# Reading a nanobody interface, one replacement at a time

## The target and its site

The target is a DUF4406 domain-containing protein from Bacillota; the sequence shown may be one domain of it.

Target sequence: MKKIFASLPMAGKSYAEIRKGQESLLRKAKDILGEPVELIESLFTDAPNGSAPLWYLARSLELLSSADYVIFADGWATARGCRIEHRCAVEYGIKILGEEG

The binder is a nanobody, numbered sequentially along the chain shown.

Starting binder: EVQLVESGGGLVEAGGSLRLSCVASGLTVSTYSMAWFRQVPGQEREFVSHISGSDGSTYYADSVKGRFTISRDNAKNAMYLQMNELKPDDTAVYYCAAGYDGYVVVDIPPYYKFWGQGTQVTVSS

A model of the two together, with the target as the first chain:
């Protein structure tokens, strides 16, 4: 199964809201690819208390590096973490679903 | 040094009200995401409510919506939880928590860097 990294704004949202967004993105990825896909788990419920925002981004980038594809939610550009993940995908050649190139 | 100090807990009959206070030192409440969590011994901490540092917007767990109100007083550097229509299921230790505004996932405890020591709320039937 193709592994999908889903990038979406998470700050200020609950776990349930984020999961709904991830599920929506996974359905979109399946529709684009026309084959079975699986979501890379990127929501860190077991991180040390008070881990810095950069710690979370670093973990996300590690997971991104293992993805077959990345897909971005509408409004991704409003979130710094999503912007950095997008730049990394472009610069390091990770295929972005729904974008040319 | 950051300190968060809860107060206002106690014993109350079902249907009653309590107001919890969290007074902060070493941080400015209006610039942090602030939250209340609660914990019953032997269980994981449960999210109760969140207030955003930047715009004061609020978020509530479904179990407390309409009964609890989170607020803050910037002049006193304090956050409050008004708890109305209390039920025995609300019995827990209540914790004040603070995390970086713009980064927390509101109901996931590890996103919060600073925590108080807790105040006991007991609701008798």
């Amino acid at each position: 199964m193709k592994k999908i990294f889903a990038s979406l704004p998470m700050a200020g949202k609950s776990y349930a809201e984020i999961r709904k967004g991830q599920e929506s993105l996974l359905r979109k990825a399946k529709d684009i690819l026309g084959e079975p896909v699986e979501l890379i788990e990127s929501l860190f419920t077991d991180a040390p208390n008070g881990s810095a925002p950069l710690w979370y981004l670093a973990r996300s980038l590690e997971l991104l590096s293992s993805a077959d594809y990345v897909i971005f939610a509408d409004g991704w550009a409003t979130a710094r973490g999503c912007r950095i993940e997008h730049r990394c995908a472009v610069e390091y050649g990770i295929k972005i679903l729904g974008e040319e190139g | 040094e950051v300190q968060l100090v809860e107060s206002g807990g106690g014993l109350v009959e079902a249907g009653g009200s309590l107001r919890l206070s969290c007074v902060a030192s070493g941080l400015t409440v209006s610039t942090y995401s602030m939250a209340w969590f609660r914990q019953v011994p032997g269980q994981e901490r449960e999210f109760v409510s969140h207030i955003s540092g930047s715009d004061g917007s609020t978020y509530y767990a479904d179990s407390v919506k309409g009964r609890f109100t989170i607020s803050r007083d910037n002049a006193k550097n304090a956050m409050y939880l008004q708890m109305n229509e209390l039920k025995p299921d609300d019995t827990a230790v209540y914790y004040c928590a603070a995390g970086y505004d713009g980064y927390v996932v509101v109901d996931i405890p590890p996103y919060y860097k600073f925590w108080g020591q807790g105040t006991q709320v007991t609701v008798s039937s």

The site combines helix residues (Tyr15, Ile18, Pro53, Tyr56) with loops around Met10 to Ser14, Leu43 to Thr45 and Gly50. The binder meets it mostly through CDR3, with Tyr59 of CDR2 adding a contact at Ser14. The structures are models, and every effect on binding reported here comes from a computed interface score, not from an experiment. Each trial alters the incumbent, the best design so far.

## The center of CDR3 and the Pro53 side

Trial 1 is V105N/I108W. In the starting binder, Val105 packs against the target's Met10, Ser14 and Ile18, while Ile108 packs against Tyr15, Leu43 and Thr45. What does this pair do to affinity for the target?

Prediction: Reduces it, by a wide margin, so the incumbent stays. The model finds no dependable placement for Asn105 or Trp108, so no new contacts can be read. One inference is that polar Asn suits the apolar neighbors Met10 and Ile18 poorly, though Trp108 may be equally to blame.

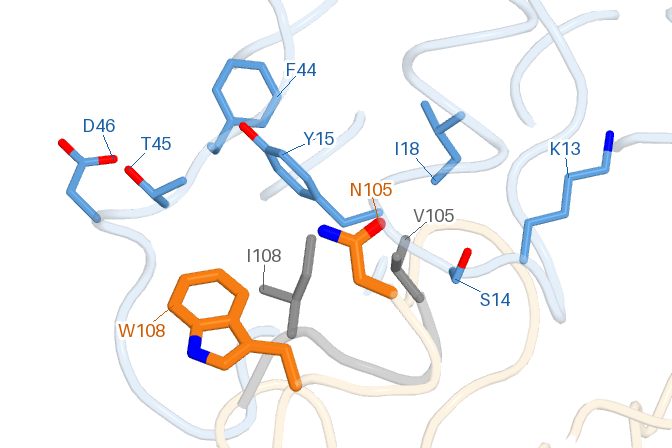
Close-up of V105N/I108W, with the old side chains in gray, the new ones in orange and target residues including Ser14, Tyr15, Ile18 and Thr45 in blue. These views use one predicted model apiece and draw its polar contacts as dashes; the discussion ignores those that don't recur across predictions.

Trial 2 is Y59H/Y103W. Tyr59 hydrogen-bonds to Ser14 and packs on Ser14 and Glu17; Tyr103 packs on Pro53. What happens to binding if we go with both?

Prediction: It improves, and this design becomes the incumbent. The His59 side chain now hydrogen-bonds to the backbone of Gly12, and Trp103 covers Tyr56 as well as Pro53, although Tyr100 loses its Pro53 contact. The larger aromatic surface of Trp probably helps, but the two replacements are not separated.

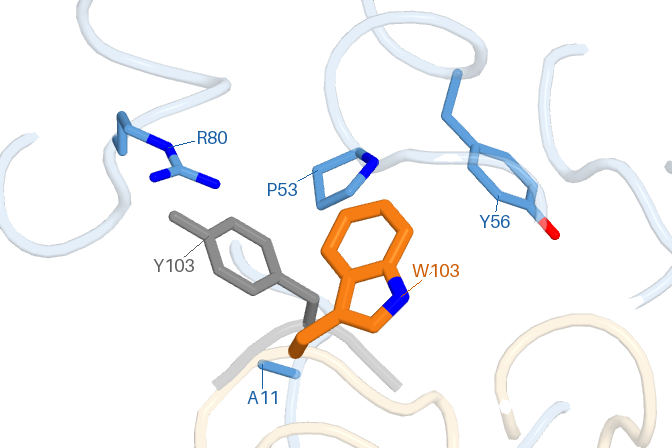
Close-up of Y103W, with target residues Ala11, Pro53, Tyr56 and Arg80.

Trial 3 is V105M alone. Val105 still packs on Met10, Ser14 and Ile18. Does V105M make this a weaker binder of the target?

Prediction: Yes, much weaker; the incumbent stays. Met105 has no dependable modelled position. Met is apolar, as Val is, so polarity does not account for the drop, and the contacts offer no other explanation.

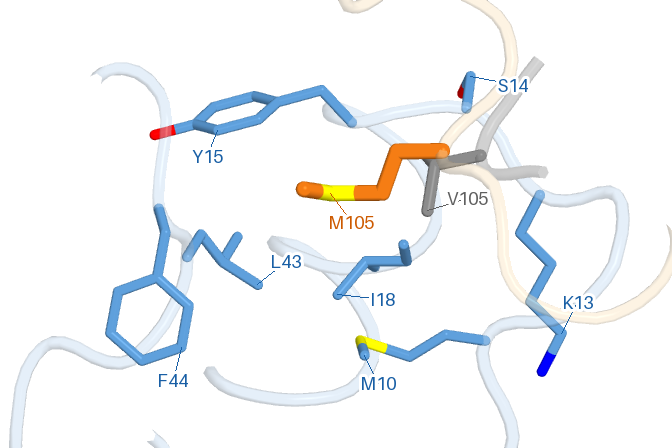
Close-up of V105M, with target residues including Met10, Ser14, Ile18 and Leu43.

## The later part of CDR3, near Tyr56

Trial 4 is Y111L/Y112I. Tyr111 packs on the target's Tyr56, and Tyr112 makes only slight contact with Gly50. In which direction does the pair push binding?

Prediction: Downward, and far; the incumbent is unchanged. Neither new side chain is placed with confidence. Both replacements remove an aromatic ring, but nothing here shows which loss matters, if either does.

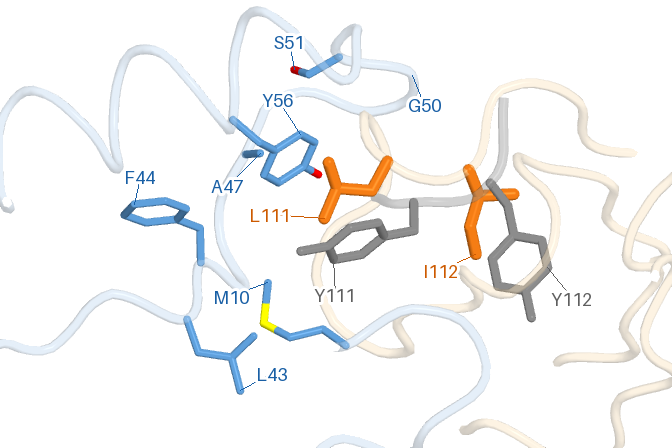
Close-up of Y111L/Y112I, laid onto the earlier design's pose, with target residues including Leu43, Gly50 and Tyr56.

Trial 5 is D107E/I108L/Y111K. The Asp107 side chain hydrogen-bonds to the backbone of Tyr15, and the residue packs on Ser14. Ile108 packs on Tyr15, Leu43 and Thr45, and Tyr111 on Tyr56. State how this substitution alters the interaction between binder and target.

Prediction: The interaction is greatly diminished, and the incumbent holds. No reliable pose emerges for the three new residues. Glu keeps the charge of Asp but is longer, so it may not preserve the bond at Tyr15; the other two changes could matter as much.

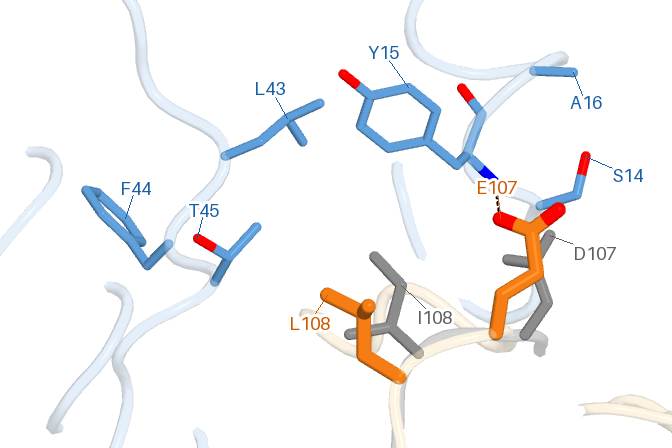
Close-up of D107E/I108L, with target residues including Ser14, Tyr15, Leu43 and Thr45.

Trial 6 is G102E/W103V/Y111L. Gly102 only grazes Ala11, Trp103 packs on Pro53 and Tyr56, and Tyr111 packs on Tyr56. What does the trio do to affinity for the target?

Prediction: Raises it, and all three replacements are carried forward. Glu102 packs on Pro53 and forms a salt bridge with Arg80, while Val103 and Leu111 keep their predecessors' contacts. The binder shifts, giving up some contacts, including a backbone hydrogen bond between Val104 and Gly12. The new pairing of opposite charges is a likely contributor, not a proven one.

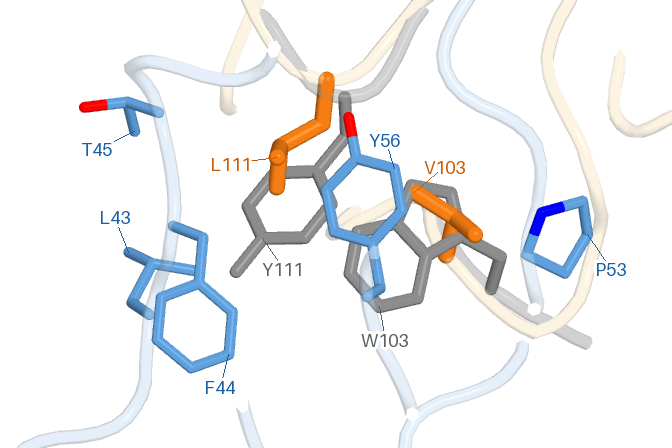
Close-up of W103V/Y111L, with the old binder laid onto the new pose and target residues including Leu43, Pro53 and Tyr56.

## Across CDR3, from Tyr100 to Pro110

Trial 7 is Y100I/P110R. Tyr100 packs on Pro53, and Pro110 lightly touches Thr45. What happens to binding if we adopt both?

Prediction: Binding gets weaker, so the incumbent stays. Ile100 still packs on Pro53, and the Arg110 side chain gains hydrogen bonds to the backbones of Thr45 and Ala47 and packs on Asp46. Meanwhile Glu102 loses its packing on Pro53, and Lys113 its hydrogen bond to the Gly50 backbone. The new polar contacts apparently do not repay what is lost.

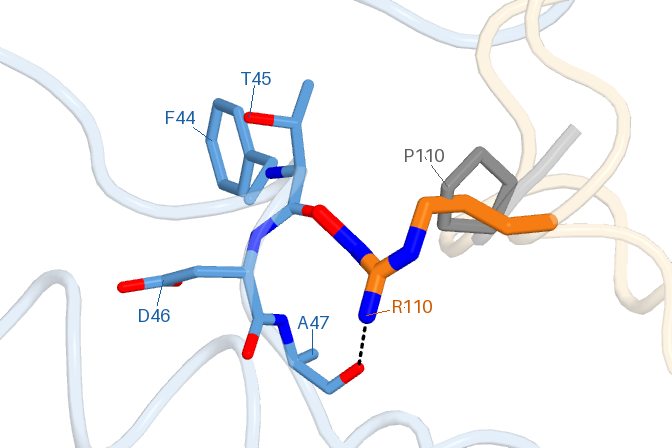
Close-up of P110R, with target residues Phe44, Thr45, Asp46 and Ala47.

Trial 8 is V105P/I108L. Val105 now packs on Ser14, Tyr15 and Ile18, and Ile108 on Tyr15. Does this pair make the design a weaker binder of the target?

Prediction: Yes, weaker; the incumbent remains. Pro105 keeps its predecessor's contacts, but Leu108 has no steady one. Tyr100 gains packing on Ser51 and Ala52, while Val106 loses its packing on Lys13 and Ser14. Leu is as apolar as Ile and similar in size, so the difference may lie in side-chain shape, though Pro105 cannot be ruled out.

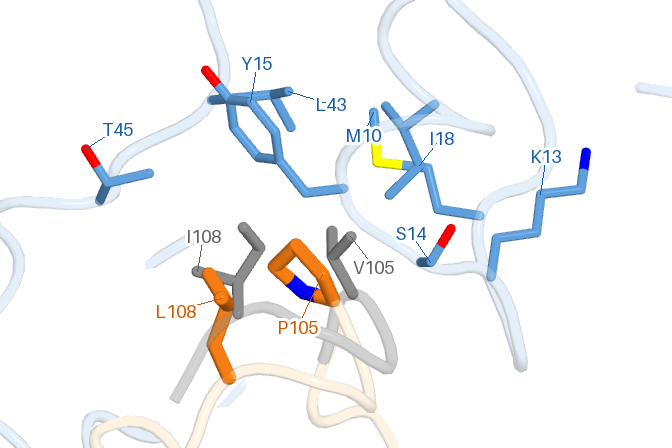
Close-up of V105P/I108L, with target residues including Ser14, Tyr15, Ile18 and Leu43.

Trial 9 is H59K/D101Y/P110V. The His59 side chain hydrogen-bonds to the Gly12 backbone, and the residue packs on Gly12. Asp101 and Pro110 make only marginal contact, with Ala11 and Thr45 respectively. In which direction does the trio push binding?

Prediction: Downward, by a large amount, and the incumbent stands. None of the new residues has a trustworthy position, so the contacts do not explain the result or single out a culprit.

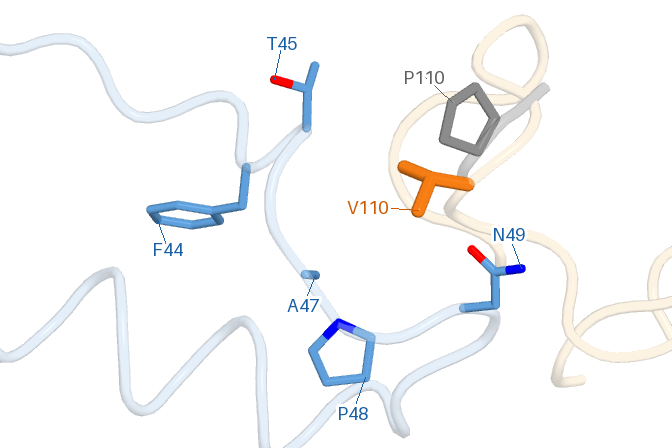
Close-up of P110V, with target residues including Phe44, Thr45 and Ala47.

## The Gly50 edge and its neighbors

Trial 10 is K113A alone. The Lys113 side chain hydrogen-bonds to the backbone of Gly50, and the residue packs there too. State how this substitution alters the interaction.

Prediction: The interaction is enhanced, and Ala113 joins the incumbent. It still packs on Gly50, and Tyr100 now reaches Ala52 as well. The side-chain hydrogen bond is gone, yet the score improves; perhaps a small, uncharged residue simply suits this spot better than a long, charged one.

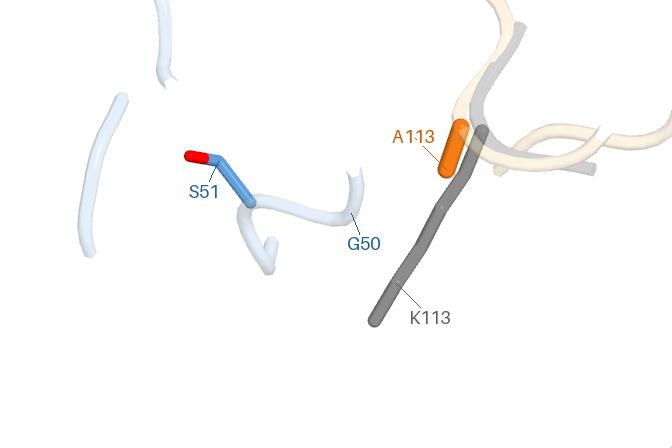
Close-up of K113A, with target residues Gly50 and Ser51.

Trial 11 is D101A/L111I. Asp101 grazes Ala11 and Gly12, and Leu111 lightly touches Leu43, Phe44 and Tyr56. What does the pair do to affinity for the target?

Prediction: Reduces it sharply, leaving the incumbent in place. Ile111 packs on Tyr56, but Ala101 has no steady contact and the binder shifts. Pro110 gains a backbone hydrogen bond with Gly50, while Glu102 and Val103 both come off Pro53. Losing that apolar packing plausibly costs more than the gains return.

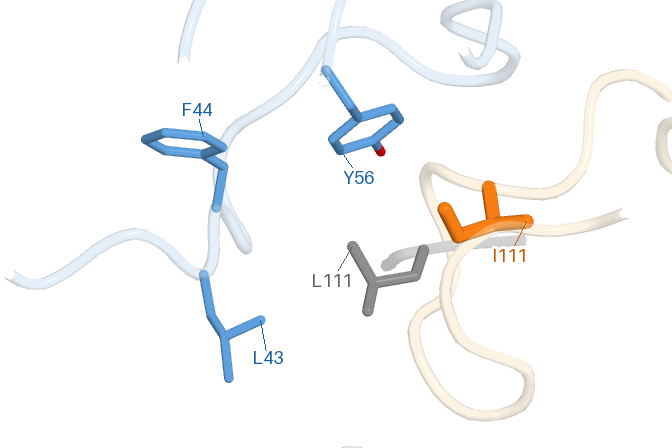
Close-up of L111I, with target residues Leu43, Phe44 and Tyr56.

Trial 12 is H59L/Y100I/V106D. His59 bonds to and packs on Gly12; Tyr100 packs on Ala52 and Pro53; Val106 packs on Gly12, Lys13 and Ser14 and shares a backbone hydrogen bond with Lys13. What happens to binding with all three?

Prediction: Binding gets much weaker, and the incumbent stays. The new residues cannot be placed confidently. Leu59 has no polar side-chain group to replace the histidine's hydrogen bond, which is one possible cause among three.

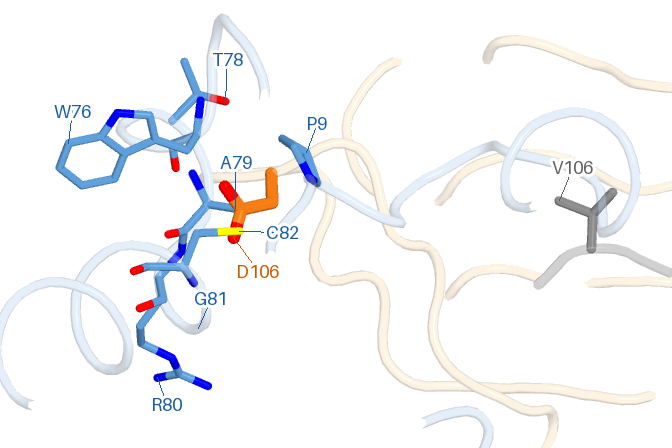
Close-up of V106D, laid onto the earlier design's pose, with target residues including Pro9, Trp76, Arg80 and Gly81.

## The center of CDR3 and its flanks

Trial 13 is V105M/V106I. Val105 packs on Ser14, Tyr15 and Ile18; Val106 has the contacts just described. Does this pair make a weaker binder of the target?

Prediction: No, a stronger one, and it becomes the incumbent. Met105 packs on Met10, Tyr15, Ile18 and Leu43, and Ile106 keeps all of Val106's contacts. The longer apolar Met probably gains from its apolar neighbors. Since V105M alone fails in trial 3, on an earlier incumbent, the benefit seems to depend on Ile106, the changed background, or both.

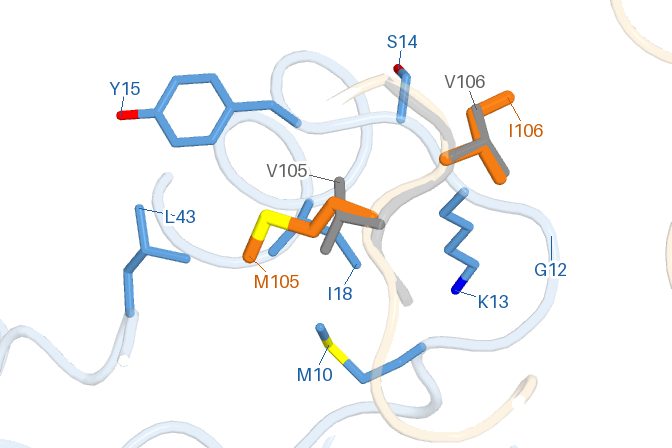
Close-up of V105M/V106I, with target residues including Met10, Lys13, Tyr15, Ile18 and Leu43.

Trial 14 is Y100I alone. Tyr100 packs on Ala52 and Pro53. In which direction does the replacement push binding?

Prediction: Downward, strongly; the incumbent stays. Ile100 touches the same two residues, but Glu102 and Val103 lose their packing on Pro53, and Ala113 its backbone hydrogen bond with Gly50. The aromatic ring of Tyr seems to matter beyond the contacts it makes directly.

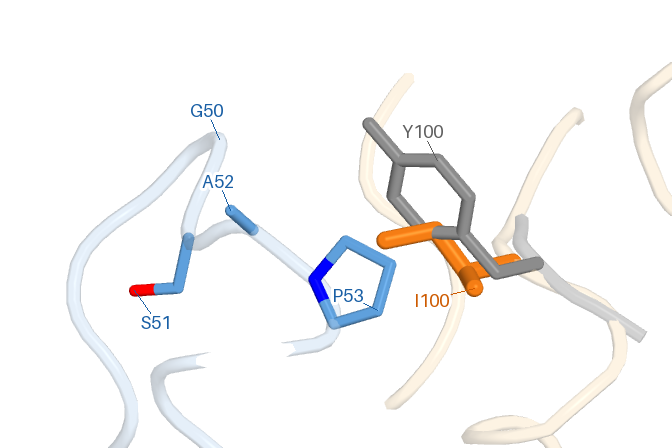
Close-up of Y100I, with target residues Gly50, Ser51, Ala52 and Pro53.

Trial 15 is D101F/V103F/M105I. Asp101 grazes Met10 and Ala11, Val103 packs on Pro53 and Tyr56, and Met105 packs on Met10, Tyr15, Ile18 and Leu43. State how this substitution alters the interaction.

Prediction: The interaction is severely diminished, and the incumbent holds. Phe101 still only grazes Ala11, and Phe103 keeps Val103's contacts. Ile105 picks up Ser14 but loses Leu43, perhaps because it is shorter than Met. Glu102 also leaves Pro53, and Ala113 no longer packs on Gly50.

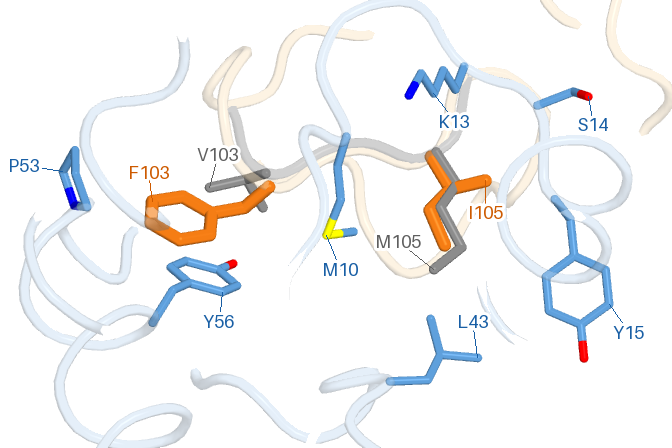
Close-up of V103F/M105I, with target residues including Met10, Tyr15, Leu43, Pro53 and Tyr56.

Trial 16 is E102G/V103D/L111Y. Glu102 packs on Pro53 and pairs with Arg80, Val103 packs on Pro53 and Tyr56, and Leu111 packs on Leu43. What does the trio do to affinity for the target?

Prediction: Reduces it greatly, so the incumbent is kept. The binder shifts. The Asp103 side chain hydrogen-bonds to the backbones of Met10 and Ala11, and Tyr111 packs on Tyr56. Gly102, however, has no charge to offer Arg80, and that lost salt bridge may be part of the cost.

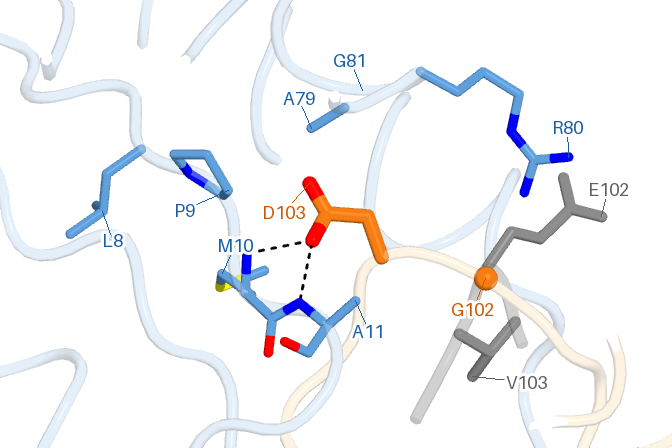
Close-up of E102G/V103D, with the old binder laid onto the new pose and target residues including Met10, Ala11 and Arg80.

The best design overall is therefore the one from trial 13. It differs from the start by Y59H, G102E, Y103V, V105M, V106I, Y111L and K113A, and is predicted to bind far better.

Final binder: EVQLVESGGGLVEAGGSLRLSCVASGLTVSTYSMAWFRQVPGQEREFVSHISGSDGSTHYADSVKGRFTISRDNAKNAMYLQMNELKPDDTAVYYCAAGYDEVVMIDIPPLYAFWGQGTQVTVSS

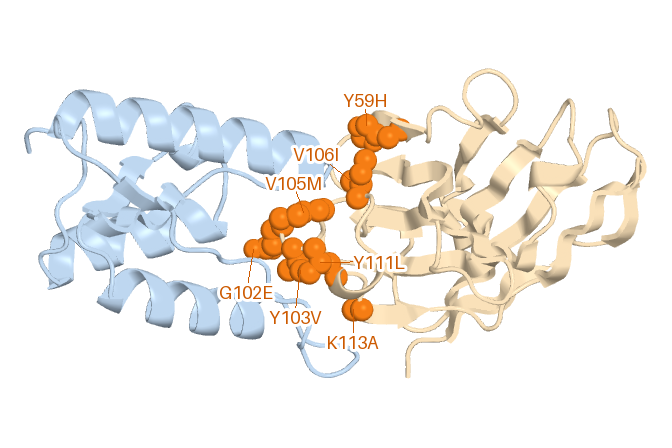
The whole final complex, with the target in pale blue, the binder in pale orange and the side chains that differ from the start as orange spheres.

## What this target wants from a binder

The predictions favor a CDR3 that carries nearly the whole interface. Position 100 wants Tyr against Ala52 and Pro53: Ile loses every time, including alone. Position 102 favors an acid facing Arg80, and 103 an apolar residue on Pro53 and Tyr56, though both rest on grouped replacements.

Positions 105 and 106 favor Met and Ile together, against Met10, Tyr15, Ile18 and Leu43 on one side and Gly12 to Ser14 on the other. Asn, Pro and Ile at 105, and Asp at 106, appear only in losing combinations. Asp107 and Ile108 are best left alone on present evidence, as is Pro110.

Position 113 gives a clean lesson: small Ala beats Lys beside Gly50. Leu111 works in the final background, but an earlier attempt with Y112I fails, so its value depends on context. His59 arrives alongside another change and has no firm contact in the final model, so its role stays uncertain. Above all, the predictions warn against trading the packing on Pro53 for new polar contacts elsewhere.